User: The target is an ABC-2 type transport system ATP-binding protein from Dielma fastidiosa, and the binder is a 90-residue minibinder.
Target sequence: MLELNNISFTYTDEPFIENLSLMLDTNAPCILLSGKNGSGKTTLLNLMCELLPAYDGSIERHGMSIGYLPYQDCLIKDVSVLDNFRFYNRIFNDQDLELNDSFYNQLLQIFSIDYQHKKVKQCSSGEQKKCAIVCLLLSKADLLIFDEPFNALDFQSVLGFLRLIKEMKQEHLFLITTHTMDVIGKIADRLLIMEHGSLKADILGRKEIEAYLNDQYYAEIKTI
Starting binder sequence: SRRRRRRFRRSVERIVRRFNRAPERLVEVLRELFGDDSKDIIKKLKEKHEKYIEKYEKFFGGPADNEDPNADDYSDEDEPPYIVYLKDDD

A model of the two together, with the target as the first chain:
């Protein structure tokens, strides 16, 4: 499990996150993190990943591995897609990627990757996003964090990714940020909503999440 | 408080030490995979890393009298230049 115990953080003289507590565990393994830009989502992810220090409170990983795919610029552009898979696999697993590995080949099929010998700089944004997602998935980390993973994906890749998450959440935690909430609502076990550096909502259960997202969707349409 | 400031500084120093070690592992793997062809890749990776850590250190690591009016601010939009992977509680 990952525990955030009364953490506080700031970029300036004024508090940005104050006294935030949050626990991520296997009881709700697929977690959606929502909030407007500037609400503190990325800051919270960076605190969880030990990239930013809290000035108060504690963060406990309890031996969990964490893999975090940030939104942008994580691939080596001048080498092939396959070279990136081999690079990150060596970083995560301390061994060469086996090209006959069943999980690796499952990922290629799910994301329709048949361009792995192509240089990344020659790939479309959608092709690059699929490669970055595969790179992180090869880590098999206990907690897998994806920042806006659905942007630029075609519909079949989104569906394949959702089916994979549904299977893998039996043994892994997923923390996913997205602006396209209707996509993940079918498989999310918990919805966290950030506003102004705090958790404004923490909704547990798929039925409760689906009801909440439907109500918010119709409320927003009514304001048009 | 003085106690919070000491803990914050120790945490920043730990994070900076980890960032300074991160390129060594990445460079080692690049050399193993690509041999002599890795030189330009390593150069680009080190440049991205140095930009990121320099911004981080200027914003969090120095005393307040080290303010550069031309320095970029570190904010909620700053992200690491590679996939982050944490293993073991070392």
């Amino acid at each position: 499990m990952l525990e955030l115990n009364n953490i506080s953080f700031t970029y300036t003289d004024e508090p940005f996150i104050e006294n935030l507590s949050l626990m991520l565990d296997t009881n709700a393994p697929c977690i959606l993190l929502s909030g407007k830009n500037g609400s503190g989502k990325t800051t919270l992810l960076n605190l969880m990943c030990e990239l930013l220090p809290a000035y108060d409170g504690s963060i406990e990983r309890h031996g969990m591995s964490i893999g975090y795919l940030p939104y942008q610029d994580c691939l080596i552009k001048d080498v092939s897609v396959l070279d990136n898979f081999r690079f990150y696999n060596r970083i995560f697993n301390d061994q060469d990627l086996e090209l006959n590995d069943s999980f690796y080949n499952q990922l290629l099929q799910i994301f329709s990757i048949d361009y792995q010998h192509k240089k990344v700089k020659q790939c479309s944004s959608g092709e690059q996003k699929k490669c970055a997602i595969v790179c992180l998935l090869l880590s098999k980390a206990d907690l897998l964090i994806f920042d806006e993973p659905f942007n630029a994906l075609d519909f079949q890749s989104v569906l394949g990714f959702l089916r994979l998450i549904k299977e893998m959440k039996q043994e892994h935690l997923f923390l996913i940020t997205t602006h396209t909430m209707d996509v993940i609502g079918k498989i999310a076990d918990r919805l966290l909503i950030m506003e102004h550096g705090s958790l404004k909502a923490d909704i547990l259960g798929r039925k409760e999440i689906e009801a909440y997202l439907n109500d918010q969707y119709y409320a927003e349409i009514k304001t048009i | 408080s003085r106690r919070r400031r000491r803990r914050f500084r120790r945490s920043v120093e730990r994070i900076v030490r980890r960032f300074n070690r991160a390129p060594e592992r990445l460079v080692e793997v690049l050399r193993e995979l690509f041999g002599d062809d890795s030189k330009d890749i390593i150069k680009k990776l080190k440049e991205k890393h140095e930009k990121y850590i320099e911004k981080y250190e200027k914003f969090f690591g120095g005393p307040a009298d080290n303010e550069d009016p031309n320095a970029d601010d570190y904010s909620d939009e700053d992200e690491p230049p590679y996939i982050v992977y944490l293993k073991d509680d070392d």
All structures here, and every gain, loss or tie, are computed estimates, not measurements. The first variant carries F60L and E79R. Binder Phe60, on the second helix, rests against target Phe9, Tyr11 and Leu52. Binder Glu79, in the loop before the strand, lies on target Pro70, and its side chain hydrogen-bonds to the backbone of Tyr71 and Gln72, with the like charge of target Asp147 nearby. How does the pair compare with the starting design?

Expert: It ranks level with the starting design, which stays the incumbent. Leu60 has no lasting contact with the target, and Arg79 keeps only Gln72. Elsewhere, binder Tyr56 now rests on target Leu51, which may offset part of the loss. Because the changes came together, their separate effects stay unknown.

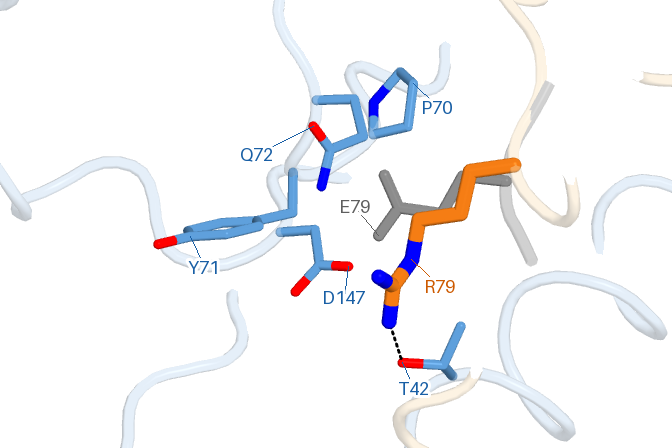
Close-up of the E79R change beside target Thr42, Pro70, Tyr71, Gln72 and Asp147, with the old side chain gray, the new one orange and the target residues blue. Here and below, any dashes link polar atoms that lie close in one sampled model; the text follows the consensus of the predictions, so the two can differ.

User: Next, R7Y and L33V, both on the first helix. Arg7 forms a salt bridge with target Asp56, while Leu33 sits against target Arg86 and Phe87. What happens?

Expert: This variant is predicted to bind more weakly, so the incumbent is unchanged. Tyr7 only grazes target Tyr55, and Val33 makes no lasting contact. A likely reason is that the pair gives up a charge partner for Asp56 and some greasy surface over Phe87, though the result can't be assigned to either change.

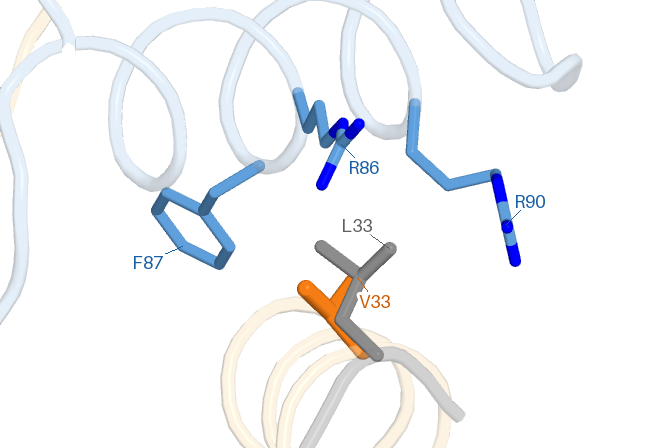
Close-up of the L33V change beside target Arg86, Phe87 and Arg90.

User: What about D76G? Asp76 is in the binder's long loop, only lightly touching target Tyr11, Phe16, Gly38, Thr42 and Thr43.

Expert: The change is computed to be neutral, and the incumbent stays. Gly76 has just a glancing contact with target Asn46. The aspartate's contacts were already slight, so removing its side chain probably costs little.

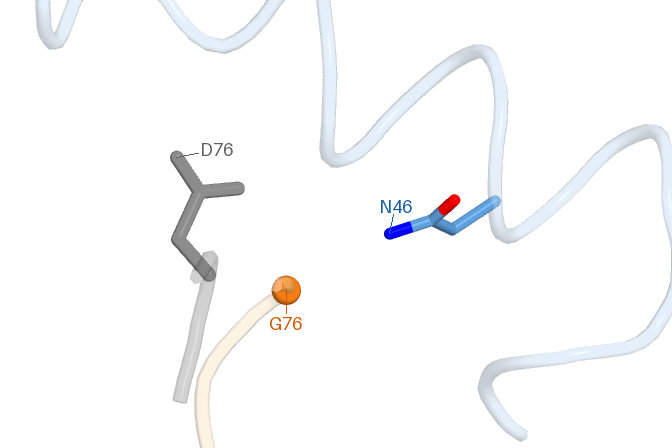
Close-up of the D76G change near target Asn46, with the old binder laid onto the new pose.

User: Now L30E with E79Q. Leu30, on the first helix, leans on target Phe87. Glu79 has the same contacts as before: Pro70, and the backbone of Tyr71 and Gln72.

Expert: The modelled interface neither improves nor deteriorates, so the incumbent holds. Glu30 now only brushes Phe87. Gln79 keeps the old contacts and adds a hydrogen bond to target Tyr68, which fits a neutral side chain that can still hydrogen-bond. Binder Ile42 also gains contact with target Ile76 and Phe87, while Leu26 loses Ile91 and Ile41 loses Ile76. That mixed exchange is consistent with a tie, but it doesn't separate the two changes.

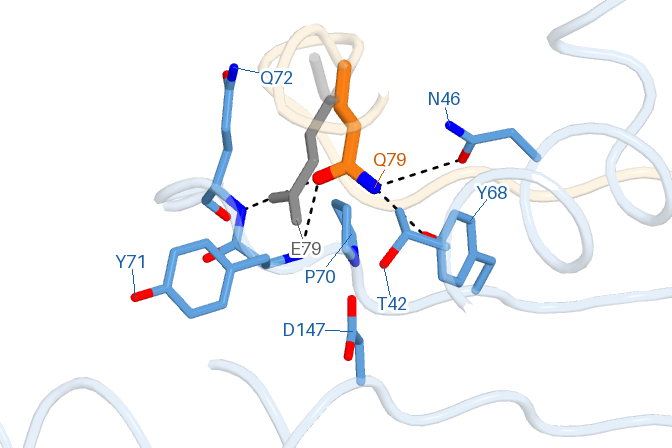
Close-up of the E79Q change beside target Thr42, Asn46, Tyr68, Pro70, Tyr71, Gln72 and Asp147.

User: Then I83M and K87E, at either end of the binder's short strand. Ile83 sits among target Leu69, Cys74, Tyr88, Phe92, Cys135 and Leu136, and its backbone hydrogen-bonds to Tyr88. Lys87 lies loosely near target Arg61, Ser65 and Phe92.

Expert: The pair is computed to be favorable, and this variant becomes the incumbent. Met83 keeps all those side-chain neighbors and adds target Ala132, although the backbone bond to Tyr88 is no longer seen. At Glu87, the backbone now hydrogen-bonds to Arg61. The likely reason is a longer apolar side chain filling a greasy pocket, together with a negative charge replacing a positive one near an arginine. How much each contributes is not known.

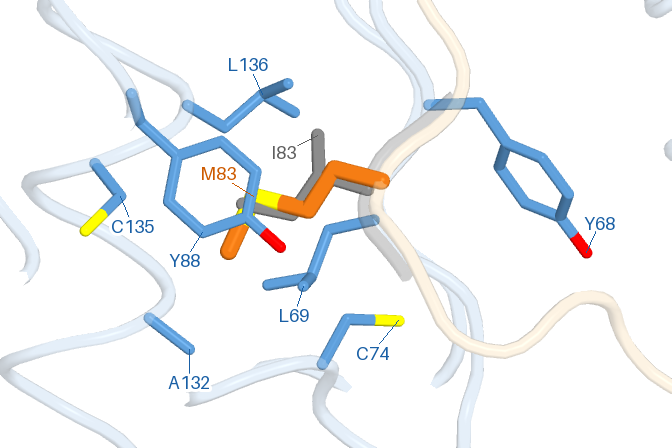
Close-up of the I83M change beside target Tyr68, Leu69, Cys74, Tyr88, Ala132, Cys135 and Leu136.

User: On that new incumbent, F34Y adds a hydroxyl to a first-helix ring that rests against target Val79 and Asp83. Does it help?

Expert: No, the variant ranks lower, and the incumbent remains. Tyr34 keeps both neighbors and even gains a hydrogen bond to Asp83. However, binder Ile41 loses target Ile76, and Leu86 loses target Ile66. The added polar contact seemingly doesn't pay for those apolar losses, though why such a small change should cause them isn't clear from the contacts.

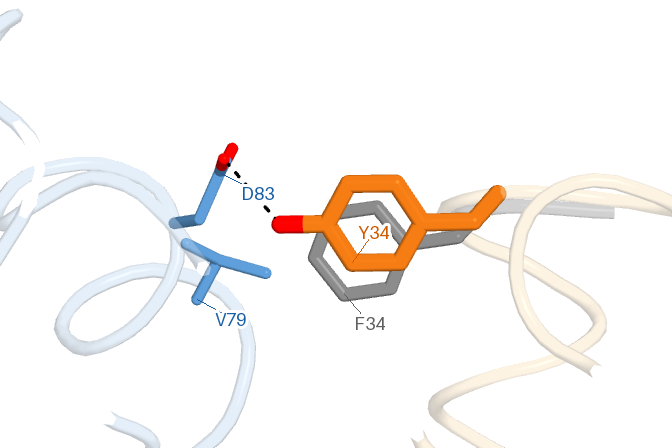
Close-up of the F34Y change beside target Val79 and Asp83.

User: Next come R7M and Y74Q. Arg7 still pairs with target Asp56, and Tyr74, in the long loop, lies on target Tyr11.

Expert: The modelled interface deteriorates, and the incumbent is kept. Met7 only skims target Ala54, Tyr55, Asp56 and Gly57, while Gln74 finds no lasting contact. Losing a charge pair and an aromatic contact together is a plausible cause, but neither loss can be singled out. Nearby contacts also shift: binder Glu79, for instance, trades Pro70 for Gln72.

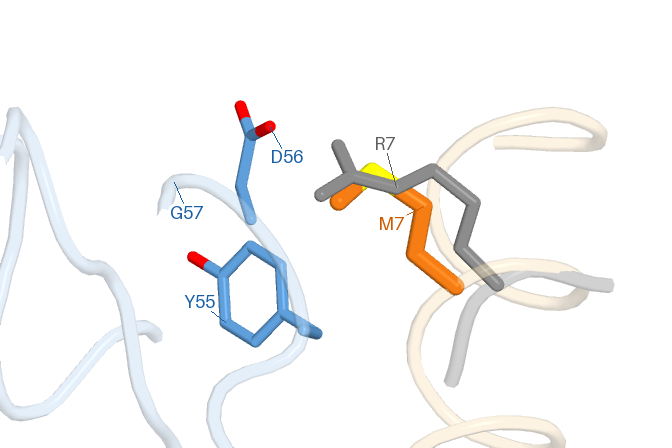
Close-up of the R7M change beside target Tyr55, Asp56 and Gly57.

User: L30Y returns to the first-helix leucine that leans on target Phe87, this time with an aromatic ring and no second change.

Expert: This one is predicted to bind much more weakly, so the incumbent stands. Tyr30 does reach more of the target, touching Ile76 as well as Phe87. Yet binder Phe34 loses Val79 and Ile41 loses Ile76. A probable explanation is bulk: the large ring takes space its neighbors were using, which the slimmer glutamate tried here earlier would not do.

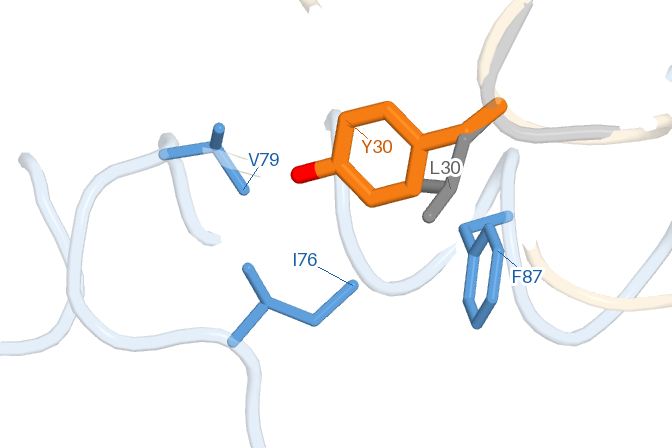
Close-up of the L30Y change beside target Ile76, Val79 and Phe87.

User: How about E77S, in the long loop? Glu77 has only a faint contact with target Gln72.

Expert: It ranks the same as the incumbent, which is retained. Ser77 keeps that same faint contact. With so little interaction before or after, the side chain here probably matters little to the interface.

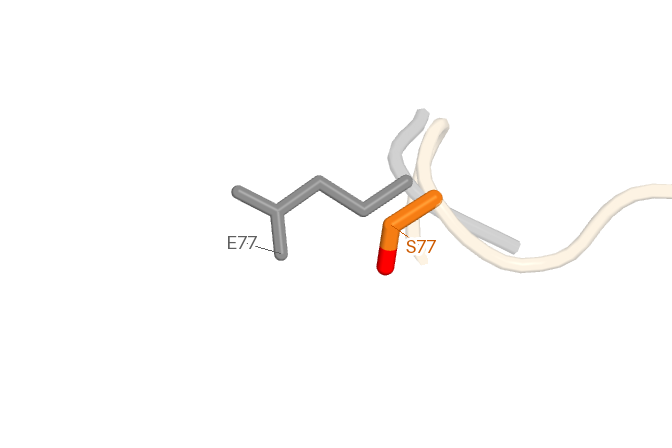
Close-up of the E77S change, where no target residue is close enough to be drawn.

User: F19L trims a first-helix ring that rests on target Leu51. What does the smaller side chain do?

Expert: The variant ranks higher and becomes the incumbent. Leu19 itself hardly meets Leu51, but binder Ile15, one turn earlier on the helix, now rests against it. The smaller side chain may leave room for Ile15 to settle there. As a single change, F19L earns the predicted gain by itself.

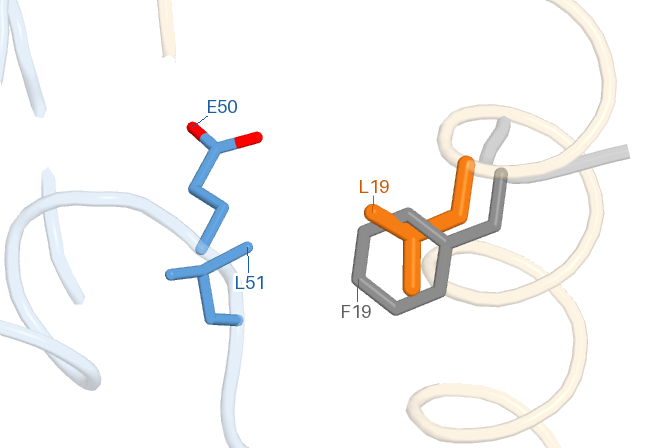
Close-up of the F19L change beside target Glu50 and Leu51.

User: On this latest incumbent, D88P alters the loop just after the strand. Asp88 is only loosely in touch with target Arg61 and Gly63.

Expert: The change is computed to be unfavorable, and the incumbent is kept. Pro88 gains contact with target Ser65, and binder Phe60 exchanges Pro53 for Tyr11. The contact count alone would not predict a loss. One likely factor is charge, since proline removes an acidic group close to Arg61.

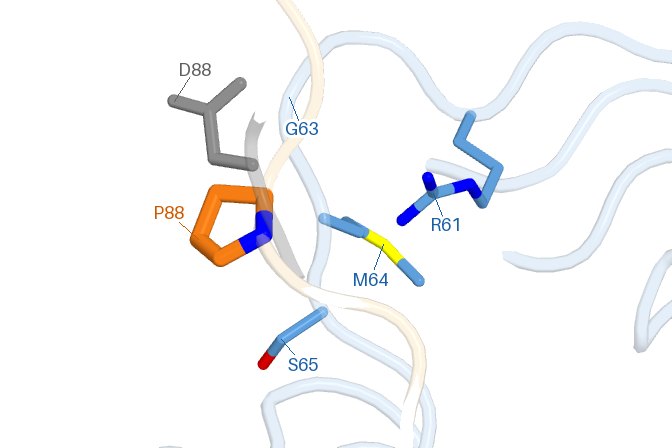
Close-up of the D88P change beside target Arg61, Gly63, Met64 and Ser65.

User: Now L33K with Y74D. In the incumbent, Leu33 covers target Arg86, Phe87 and Arg90, and Tyr74 rests on target Leu52.

Expert: The variant ranks far lower, leaving the incumbent in place. The model settles on no reliable placement for this binder, so its new contacts can't be read. Placing a positive charge beside two arginines, while swapping a ring for an acid next to a leucine, is a reasonable suspect. The two changes can't be told apart.

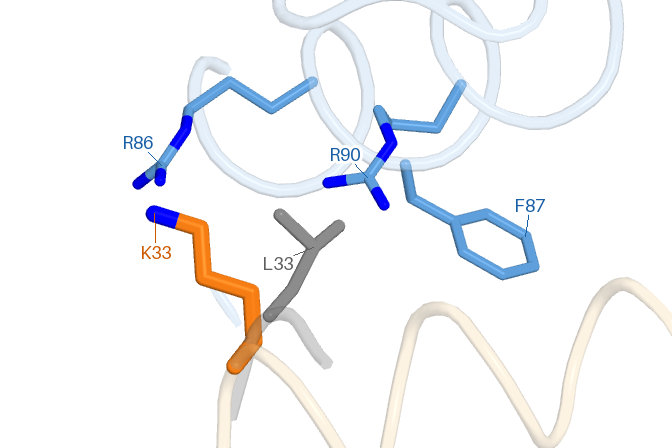
Close-up of the L33K change beside target Arg86, Phe87 and Arg90, with the variant laid onto the earlier design's pose.

User: P69V and V84I come next. Pro69, in the long loop, has no lasting contact. Val84, on the strand, sits against target Leu51 and Tyr68 and shares a backbone-to-backbone hydrogen bond with Tyr68.

Expert: Predicted binding is unchanged, and so is the incumbent. Val69 still touches nothing for long, and Ile84 keeps every contact Val84 had. Binder Tyr85 also meets target Ala141. Isoleucine is only slightly larger and just as apolar, which probably explains why the strand accepts it.

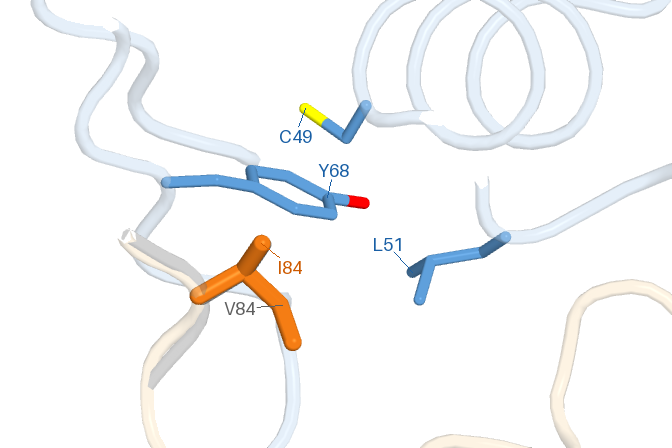
Close-up of the V84I change beside target Cys49, Leu51 and Tyr68.

User: L33D tests the first-helix leucine over target Arg86, Phe87 and Arg90 with no accompanying change. Could an acid suit those arginines?

Expert: The modelled interface deteriorates, and the incumbent stays. Asp33 does form a salt bridge with Arg90, but it no longer rests on Arg86 or Phe87. The new charge pair apparently doesn't repay the lost apolar cover. Here the loss belongs to position 33 alone.

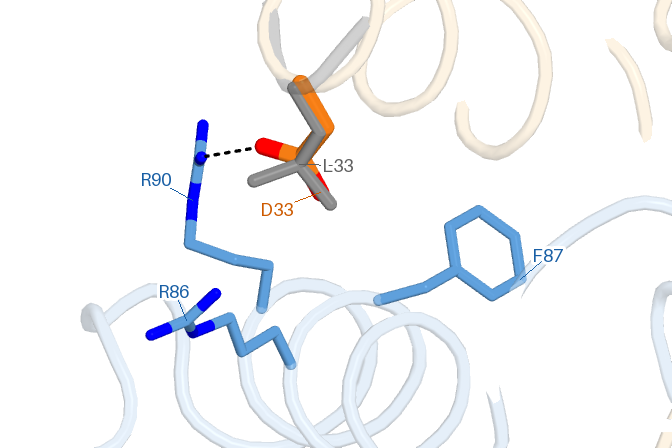
Close-up of the L33D change beside target Arg86, Phe87 and Arg90.

User: N70S is paired with V84I. Asn70, in the long loop, has no lasting contact; Val84 has its usual place against target Leu51 and Tyr68.

Expert: Again there is no predicted difference, and the incumbent carries on. Ser70 remains free of the target, and Ile84 repeats the packing and backbone bond of Val84. Binder Tyr85 again meets target Ala141. An exchange of similar apolar side chains, plus a change away from the surface, would be expected to do little.

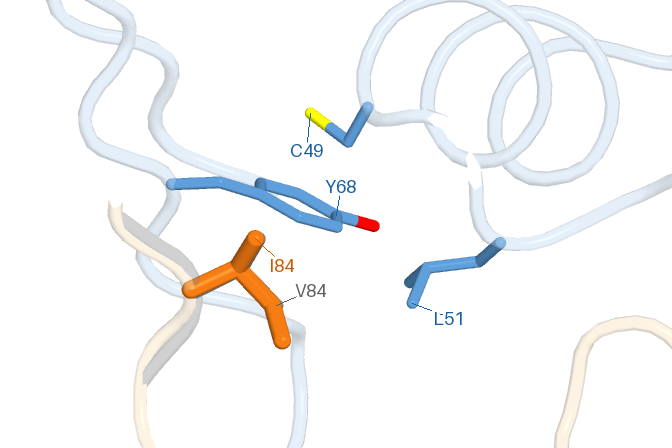
Close-up of the V84I change, made here with N70S, beside target Cys49, Leu51 and Tyr68.

User: And A71E, which puts a charge in the same loop? Ala71 has no lasting contact with the target.

Expert: It is computed to be neutral, so the incumbent is unchanged. Glu71 makes no lasting contact either. The charge most likely sits too far from the target to matter.

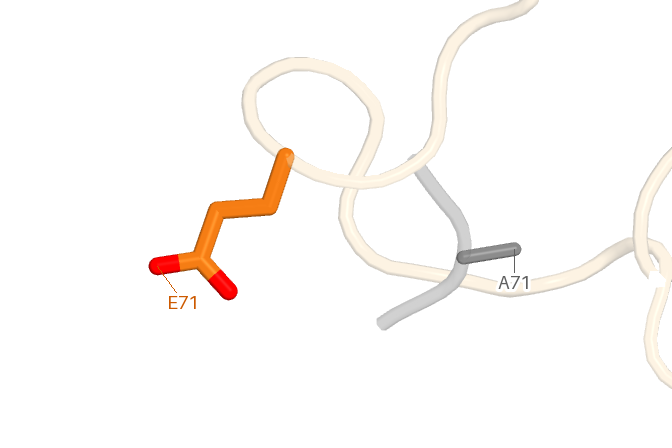
Close-up of the A71E change, with the old binder laid onto the new pose and no target residue close enough to be drawn.

User: I15A and L33Y change two first-helix positions. Ile15 is set against target Glu50, Leu51, Leu52 and Pro53; Leu33 covers target Arg86, Phe87 and Arg90.

Expert: The variant is predicted to bind far more weakly, and the incumbent is kept. Ala15 only skims Glu50, Leu51 and Pro53. Tyr33 keeps both arginines and gains a hydrogen bond to target Asp96, but loses Phe87. The shared theme is lost apolar contact, probably the main cost, though the pair hides how much each change contributes.

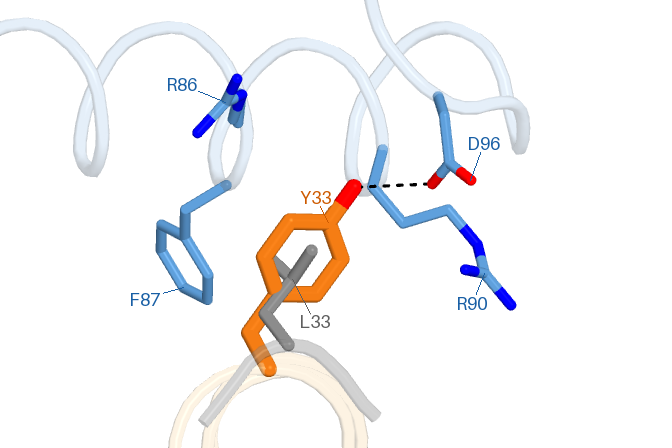
Close-up of the L33Y change beside target Arg86, Phe87, Arg90 and Asp96.

User: With the series complete, which design stands, and what does this target want from a binder?

Expert: The best design is the start plus I83M, K87E and F19L, and it ranks far higher than the start.
Final binder sequence: SRRRRRRFRRSVERIVRRLNRAPERLVEVLRELFGDDSKDIIKKLKEKHEKYIEKYEKFFGGPADNEDPNADDYSDEDEPPYMVYLEDDD

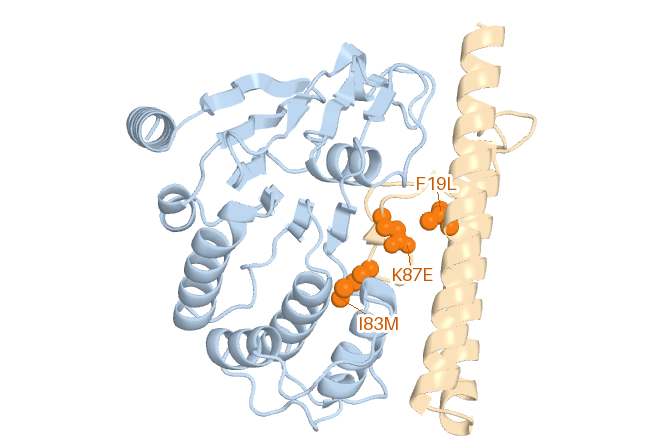
The whole final complex, with the target pale blue, the binder pale orange and the side chains that differ from the start shown as orange spheres.

The predictions favor an apolar first helix. Leu33 should stay: aspartate alone lowers the ranking, and valine, lysine and tyrosine each appear in losing pairs. Leu30 should not become a bulky ring, though glutamate is tolerated there alongside E79Q. At position 34, phenylalanine is preferred to tyrosine, and at 19, leucine to phenylalanine. Ile15 looks valuable against target Leu51, Leu52 and Pro53, but its loss was tested only together with L33Y.

At the strand, a long apolar side chain at 83 suits the pocket around target Phe92 and Leu136, with an acid at 87 near Arg61; that advice rests on a paired change. Position 84 accepts valine or isoleucine. Asp88 is better kept than replaced by proline.

Arg7 opposite target Asp56, and Tyr74 near Tyr11 and Leu52, are also worth keeping, with less certainty, because their replacements always came in pairs. Loop positions 69, 70, 71, 76 and 77 look free to vary, at least for the changes tried. Above all, avoid trading apolar cover over Phe87 for a polar or charged group: a new hydrogen bond or salt bridge there has not been predicted to make up the loss.